Substitutions in a nanobody directed at a winged helix-turn-helix protein

The target was a winged helix-turn-helix domain-containing protein from Streptosporangium, or possibly one domain of it: MMVEKTGRPAYLQIVDELRGQIRAGSLQPGAALPSTAQLCERFDVSASVVKAAISVLRTEGLVVGQQGKGVFVRQAPAEPSEPVAPEMASEILEQLTQMRHSLKQMGDRLSALEAAVFEERG

The starting binder was a nanobody (VHH): QVQLVESGGGLVQAGGSLRLSCAASGFTLSIGAAYWYRQAPGKEREWVAAIYFVTGSIEYADSVKGRFTISRDNAKNTVYLQMNSLKPEDTAVYYCYVFAGRGYWGQGTQVTVSA

The predicted pose of the binder on its target:
Amino acid sequence: MMVEKTGRPAYLQIVDELRGQIRAGSLQPGAALPSTAQLCERFDVSASVVKAAISVLRTEGLVVGQQGKGVFVRQAPAEPSEPVAPEMASEILEQLTQMRHSLKQMGDRLSALEAAVFEERG
Amino acid sequence: QVQLVESGGGLVQAGGSLRLSCAASGFTLSIGAAYWYRQAPGKEREWVAAIYFVTGSIEYADSVKGRFTISRDNAKNTVYLQMNSLKPEDTAVYYCYVFAGRGYWGQGTQVTVSA
């Protein structure tokens, strides 16, 4: 399949095609995308053009990369749990860290009060 | 704090129109995408429309093409779904979903279309 000379950048034409396949169900959630090499051959473009297209799809939340395994169609978001970008992950991790710290402090206070009560029962 | 707040749902007669809003706070709608989903009673949540922020592209499910329009207003940090020519089959809870590094769901807004 060749990209067209329509004035639209080649990488966006690849994005349009792959989005269409995802929405039509030809590429099912959890399925692997064709490799970079296969996409280069299919569309007759360079690896940098394919990587640009994949980057757009990743940013849109349509695909996810797995180190050493390739690029996969992201599972449908039926639940409020999704992979998190570094800056948003940092915000959430900070909130979780504060919650964990508070729970630890409360646990330590309960332990100290429990110990003090036992020592006074004498 | 990141929040998505949907509004604009309600009861409407078949053939009518509603405009749903999804206001984002705690981040800017500049990278990523926004999506509308809906879930009718006893059914799985289904995709309705998408707007992709960087490319400006828009997509619709076949069941709503020509009737629904997704849009955004960057100054108000809000995504809209204009729903025209509503049918009883459109009755559902409508959810805003925004992917901006991670996915966020709104709480949903009920749309009920009476025959």

The site centered on the target's helical residues R19, R23, T59 and E60 and extended to loop residues G61, R74, P77 and P80. The nanobody's CDR1 and CDR2 loops met the charged helical patch, while aromatic residues from CDR3 and the framework covered the prolines. Numbering is sequential along each chain and follows no antibody scheme.

All structures and binding effects described here were predicted, and none was measured. Each trial was made from and compared with the best design so far, called the working design.

Trial 1. T55S removed a methyl group from a CDR2 threonine that hydrogen-bonded to target R19. Predicted binding was essentially unchanged, and threonine was retained. Serine kept the bond, probably because the hydroxyl sufficed, while the pose shifted and binder E59 added packing against target R23.

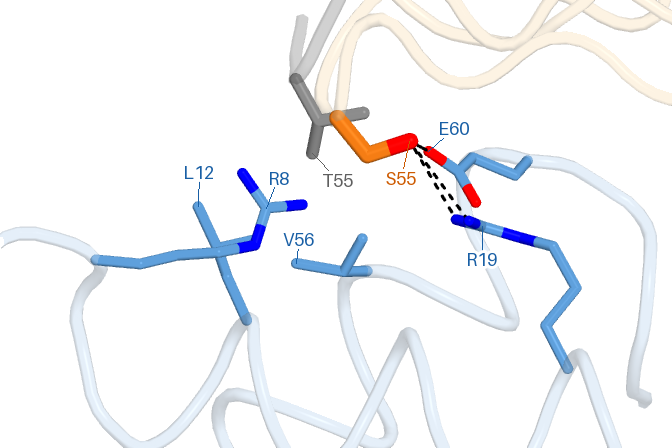
T55S is shown near target R8, R19 and E60, with the old side chain gray, the new one orange and target residues blue. Only one of the repeated predictions is pictured each time, with dashes for its possible hydrogen bonds; some don't hold up in repeat predictions, and the text doesn't count them.

Trial 2. F99Y added a hydroxyl to the CDR3 ring that lay against target T59, E60, G61 and R74. The substitution was predicted to be neutral and was not kept. Tyrosine preserved the packing and hydrogen-bonded to R74, a gain perhaps offset by the cost of taking both groups away from water.

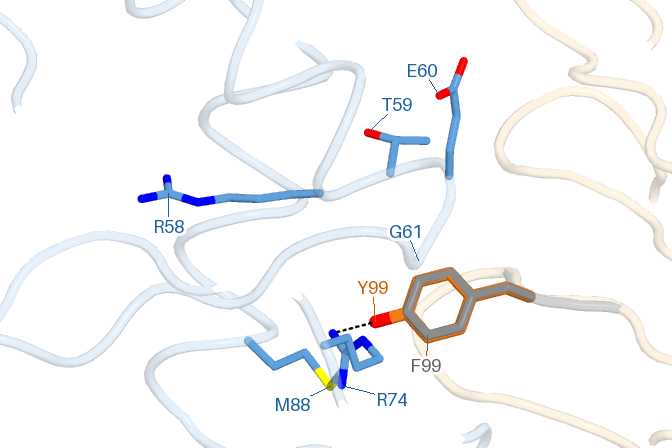
F99Y is shown with target T59, E60, G61 and R74, the old binder superimposed on the new pose.

Trial 3. A50W enlarged a CDR2 alanine that only grazed target R23. Predicted binding was reduced. No reliable pose emerged, possibly because an indole ring could not fit in the space left by a methyl group.

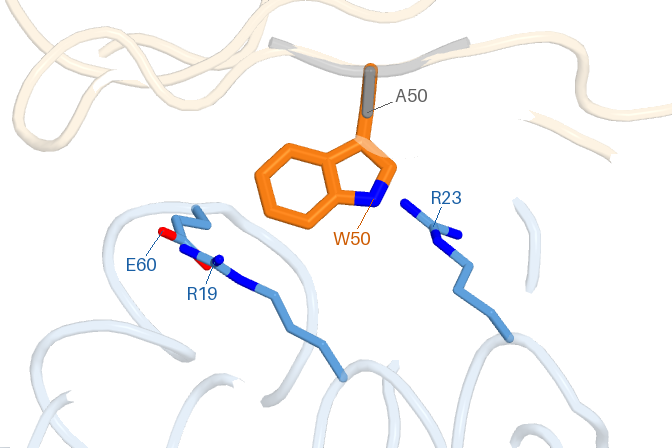
A50W is overlaid on the earlier pose beside target R19, R23 and E60.

Trial 4. A33V+Y52K altered two residues resting on target E60, one in CDR1 and one in CDR2. Y52 also packed against target R19 and hydrogen-bonded to R23. The pair was predicted to be harmful, and the model could not place the variant confidently. Lysine may have been repelled by the arginines, or valine may have crowded E60.

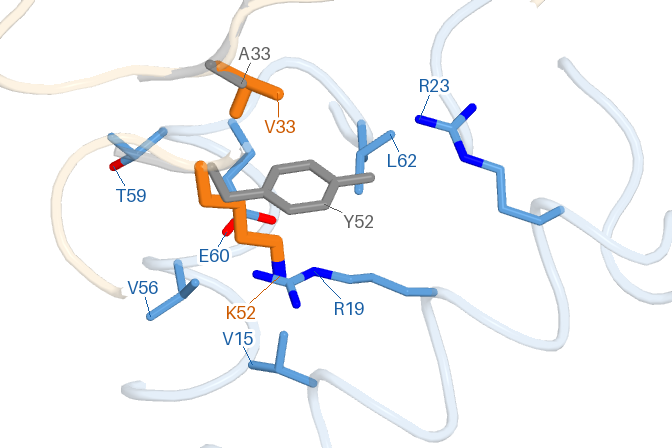
A33V+Y52K is overlaid on the earlier pose among target R19, R23, T59 and E60.

Trial 5. Y52D+G101Y put an acid in place of the ring contacting target R19, R23 and E60, and replaced a CDR3 glycine with no stable contact. The variant was predicted to bind more weakly, in an uncertain pose. Aspartate can pair with arginine, but here it may have been too short or too near E60. G101Y could also have been responsible.

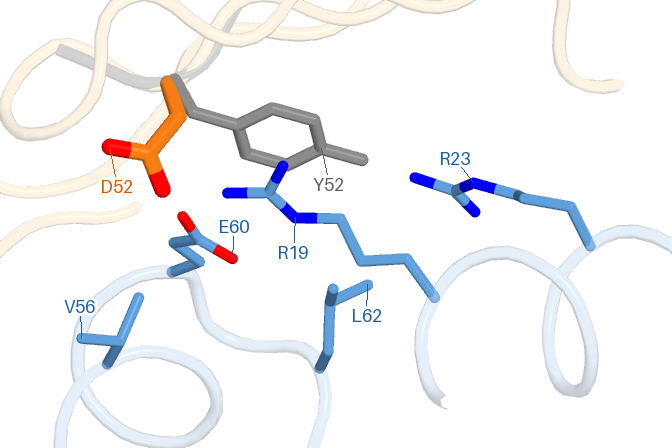
Y52D is placed on the earlier pose with target R19, R23 and E60.

Trial 6. Y52Q changed only the tyrosine that met target R19, R23 and E60. It was predicted to be deleterious and gave no dependable pose. Because glutamine can still form hydrogen bonds, the result suggested that the ring's shape and packing surface mattered.

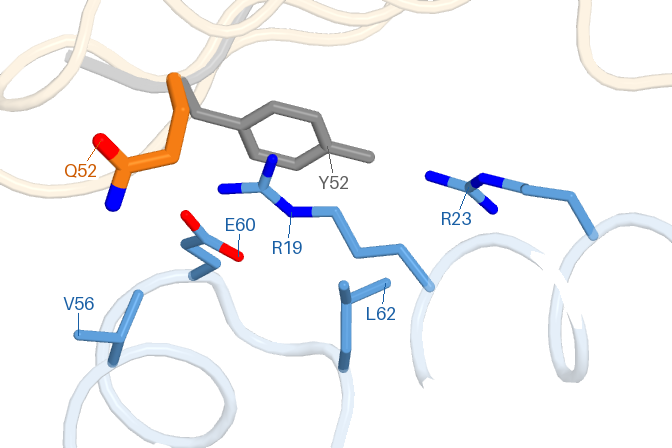
Y52Q is placed on the earlier pose near target R19, R23, E60 and L62.

Trial 7. A50Y+Y52Q introduced tyrosine where alanine brushed target R23 and removed the tyrosine contacting R19, R23 and E60. Predicted binding was reduced, and the pose was unresolved. A ring at binder position 50 apparently could not replace the one at 52 and, like tryptophan, may have been too bulky.

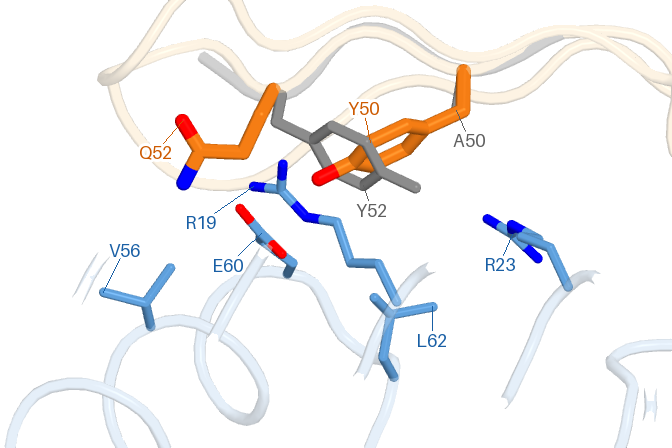
A50Y+Y52Q is superimposed on the earlier pose beside target R19, R23 and E60.

Trial 8. F27G+Y97N replaced a CDR1 phenylalanine with no lasting target contact and a CDR3 tyrosine lying against target P77. Together they were predicted to be harmful, leaving no trustworthy pose. Aromatic rings pack well on proline, so lost packing was one plausible cause. A loosened CDR1 was another.

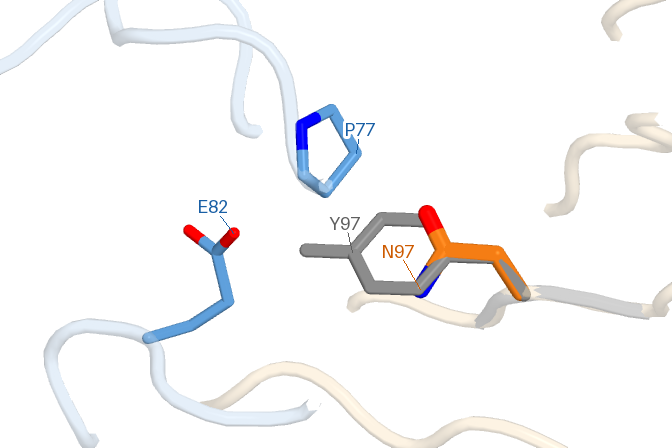
Y97N is superimposed on the earlier pose near target P77 and E82.

Trial 9. Y104V changed a CDR3 residue that did not consistently touch the target. The variant was predicted to bind more weakly, so the starting sequence remained the working design. The pose was uncertain, and direct contacts did not explain the loss.

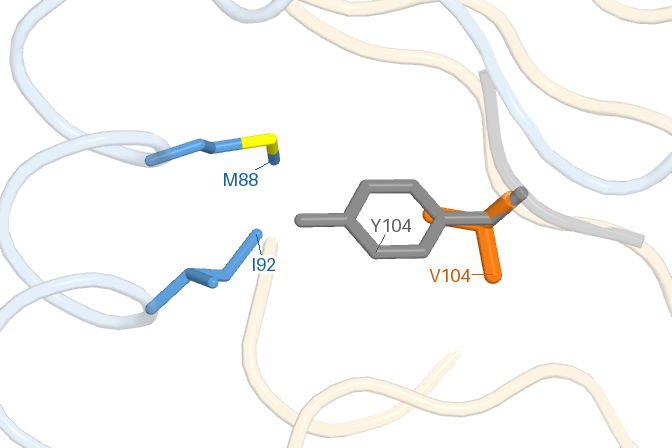
Y104V is overlaid on the earlier pose with target M88 and I92.

Trial 10. A34L+T55S enlarged a CDR1 alanine with no stable target contact and trimmed the threonine bonded to target R19. Predicted binding was improved, and the variant became the working design. S55 hydrogen-bonded to target R19 and E60 and made backbone hydrogen bonds with R8 and E60. Binder V54 gained packing against target V56 and E60, plus a backbone hydrogen bond with E60. Since T55S alone had been neutral, L34 probably contributed, by itself or with serine. It made no steady contact, but may have repositioned CDR2 through packing within the nanobody.

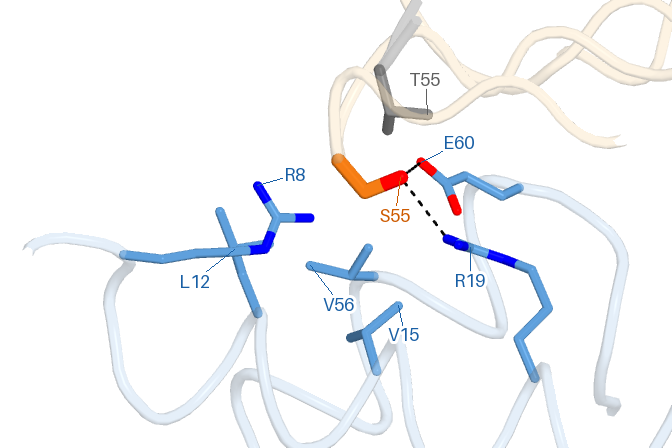
T55S is shown among target R8, R19, V56 and E60.

Trial 11. G32S+V54I enlarged a CDR1 glycine that skimmed target T59 and E60 and the CDR2 valine now seated against target V56 and E60. The combination was predicted to be strongly deleterious. No reliable pose was found, and either larger residue may have crowded the approach to E60.

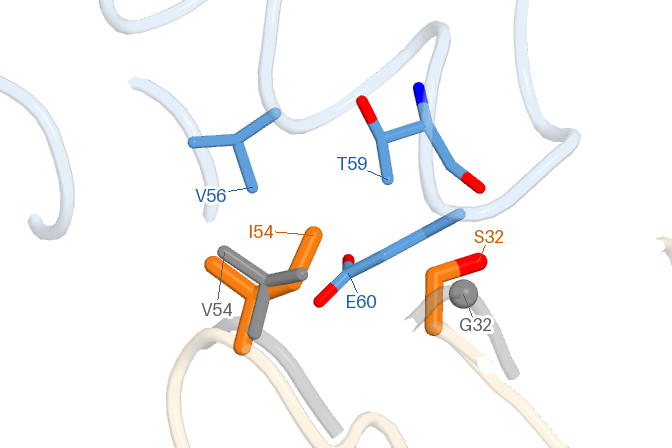
G32S+V54I is overlaid on the earlier pose beside target V56, T59 and E60.

Trial 12. G56E put glutamate in place of a CDR2 glycine with no persistent target contact. Predicted binding was greatly improved, and the substitution joined the working design. E56 also lacked a steady partner, so contacts did not explain the gain. It may have stiffened the loop or attracted the target's arginines from a distance.

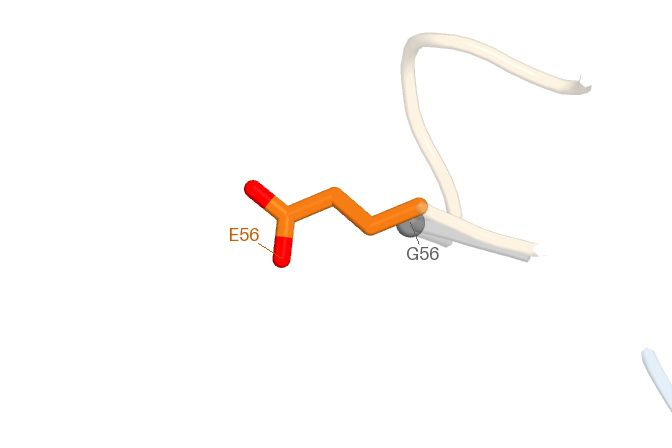
G56E is shown with no target residue close enough to draw.

Trial 13. L34M+S57G exchanged the CDR1 leucine, which had no stable target contact, and a CDR2 serine that now hydrogen-bonded to target R8 instead of its original partner, R19. The variant was predicted to bind far more weakly and could not be confidently placed. Glycine would forfeit the hydroxyl and loosen the loop, although methionine might also have disturbed internal packing.

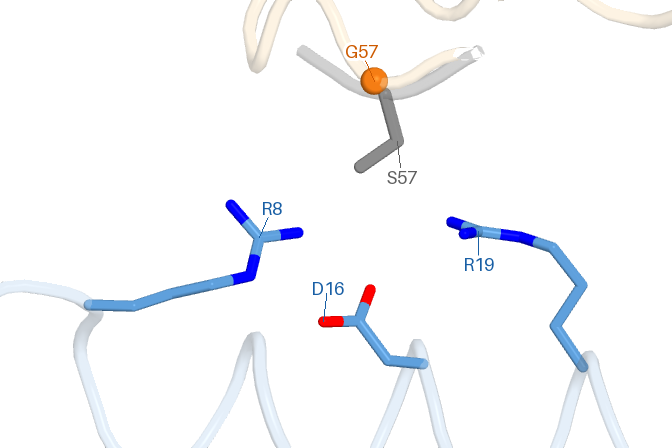
S57G is placed on the earlier pose near target R8, D16 and R19.

Trial 14. Y52R+F99L replaced the tyrosine contacting target R19, R23, E60 and now L62, along with the phenylalanine covering T59, E60, G61 and R74. Predicted binding was sharply reduced, with no dependable pose. Charge repulsion at binder position 52 or the loss of either flat ring could have been the cause.

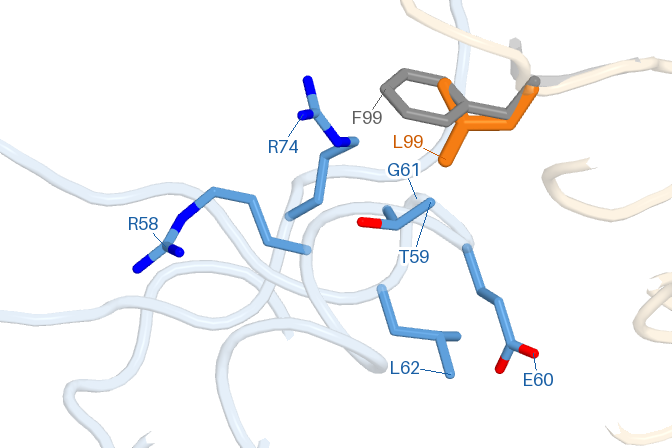
F99L is placed on the earlier pose beside target T59, E60, G61 and R74.

Trial 15. G32R+F53N changed a glycine lightly touching target T59 and E60 and a CDR2 phenylalanine that grazed E60. The pair was predicted to be very harmful, and the pose was unresolved. Although arginine might have paired with E60, this result and trial 11 were consistent with a need for glycine at binder position 32. Neither isolated that position.

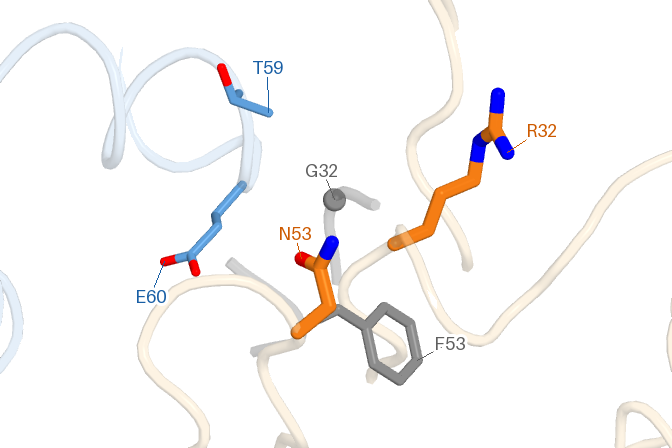
G32R+F53N is superimposed on the earlier pose with target T59 and E60.

Trial 16. Y35S shortened the CDR1 tyrosine that hydrogen-bonded to the backbone of target E60. Predicted binding was greatly reduced, and no convincing pose remained. Serine retained a hydroxyl but probably could neither reach that backbone nor fill the ring's space.

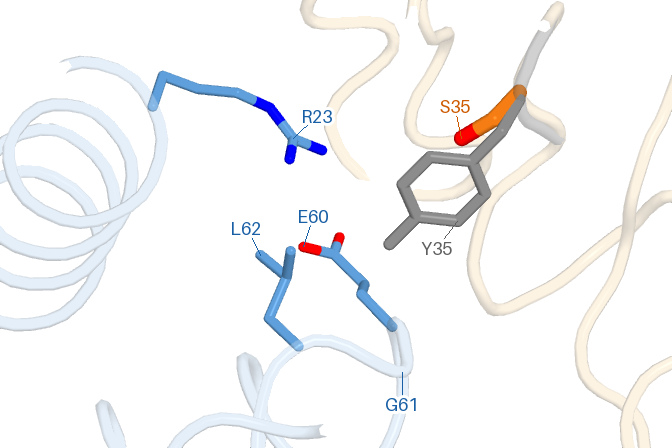
Y35S is overlaid on the earlier pose near target R23, E60 and G61.

Trial 17. Y52T placed a small, branched residue where tyrosine packed against target R19, E60 and L62 and bonded to R23. The substitution was predicted to be highly deleterious, and the pose was uncertain. As with glutamine, a polar group without the ring appeared insufficient.

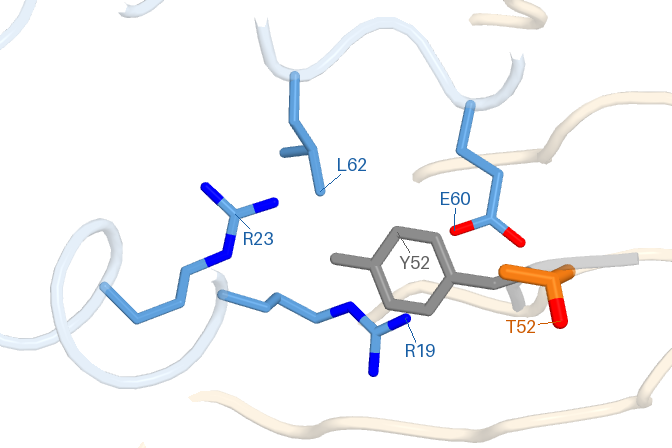
Y52T is overlaid on the earlier pose among target R19, R23, E60 and L62.

The best design was that of trial 12, carrying A34L+T55S+G56E: QVQLVESGGGLVQAGGSLRLSCAASGFTLSIGALYWYRQAPGKEREWVAAIYFVSESIEYADSVKGRFTISRDNAKNTVYLQMNSLKPEDTAVYYCYVFAGRGYWGQGTQVTVSA

It was predicted to bind far more tightly than the starting nanobody, although confidence in its modelled interface was only moderate.

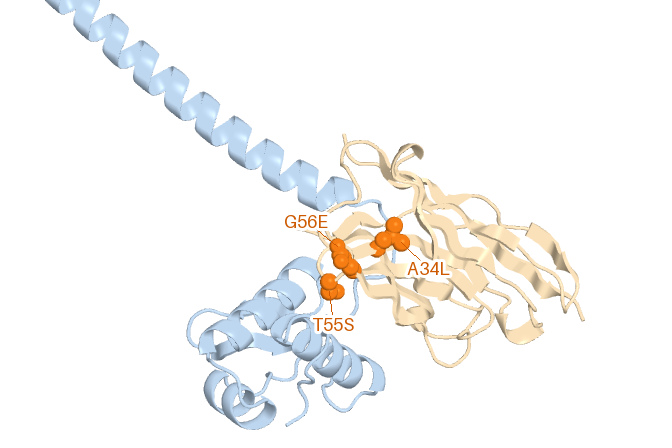
The final complex is shown with the target pale blue, the binder pale orange and the side chains changed by A34L+T55S+G56E as orange spheres.

Overall, the predictions favored a binder that surrounded target E60 and engaged the neighboring arginines. The clearest requirements were tyrosines at binder positions 35 and 52, each combining a broad ring with a far-reaching hydroxyl. In CDR2, the preferred arrangement had V54 packed against the helix, small hydroxyl residues at 55 and 57, and E59 in a salt bridge with target R23. Leucine at 34, tested with S55, and glutamate at 56 were favored despite lacking steady target contacts.

Aromatic residues carried most of the remaining interface. Binder position 99 accepted phenylalanine or tyrosine, W47 lay against target R23, and binder Y37, Y97 and W105 covered target P77, although the need for each of these rings was not isolated. The predictions argued against replacing Y35 or Y52 with nonaromatic polar residues, adding bulk at position 50, or putting valine at 104. On the weaker evidence of paired substitutions, they also disfavored enlarging binder G32 or V54, placing a charge at 52, and removing the side chain of S57.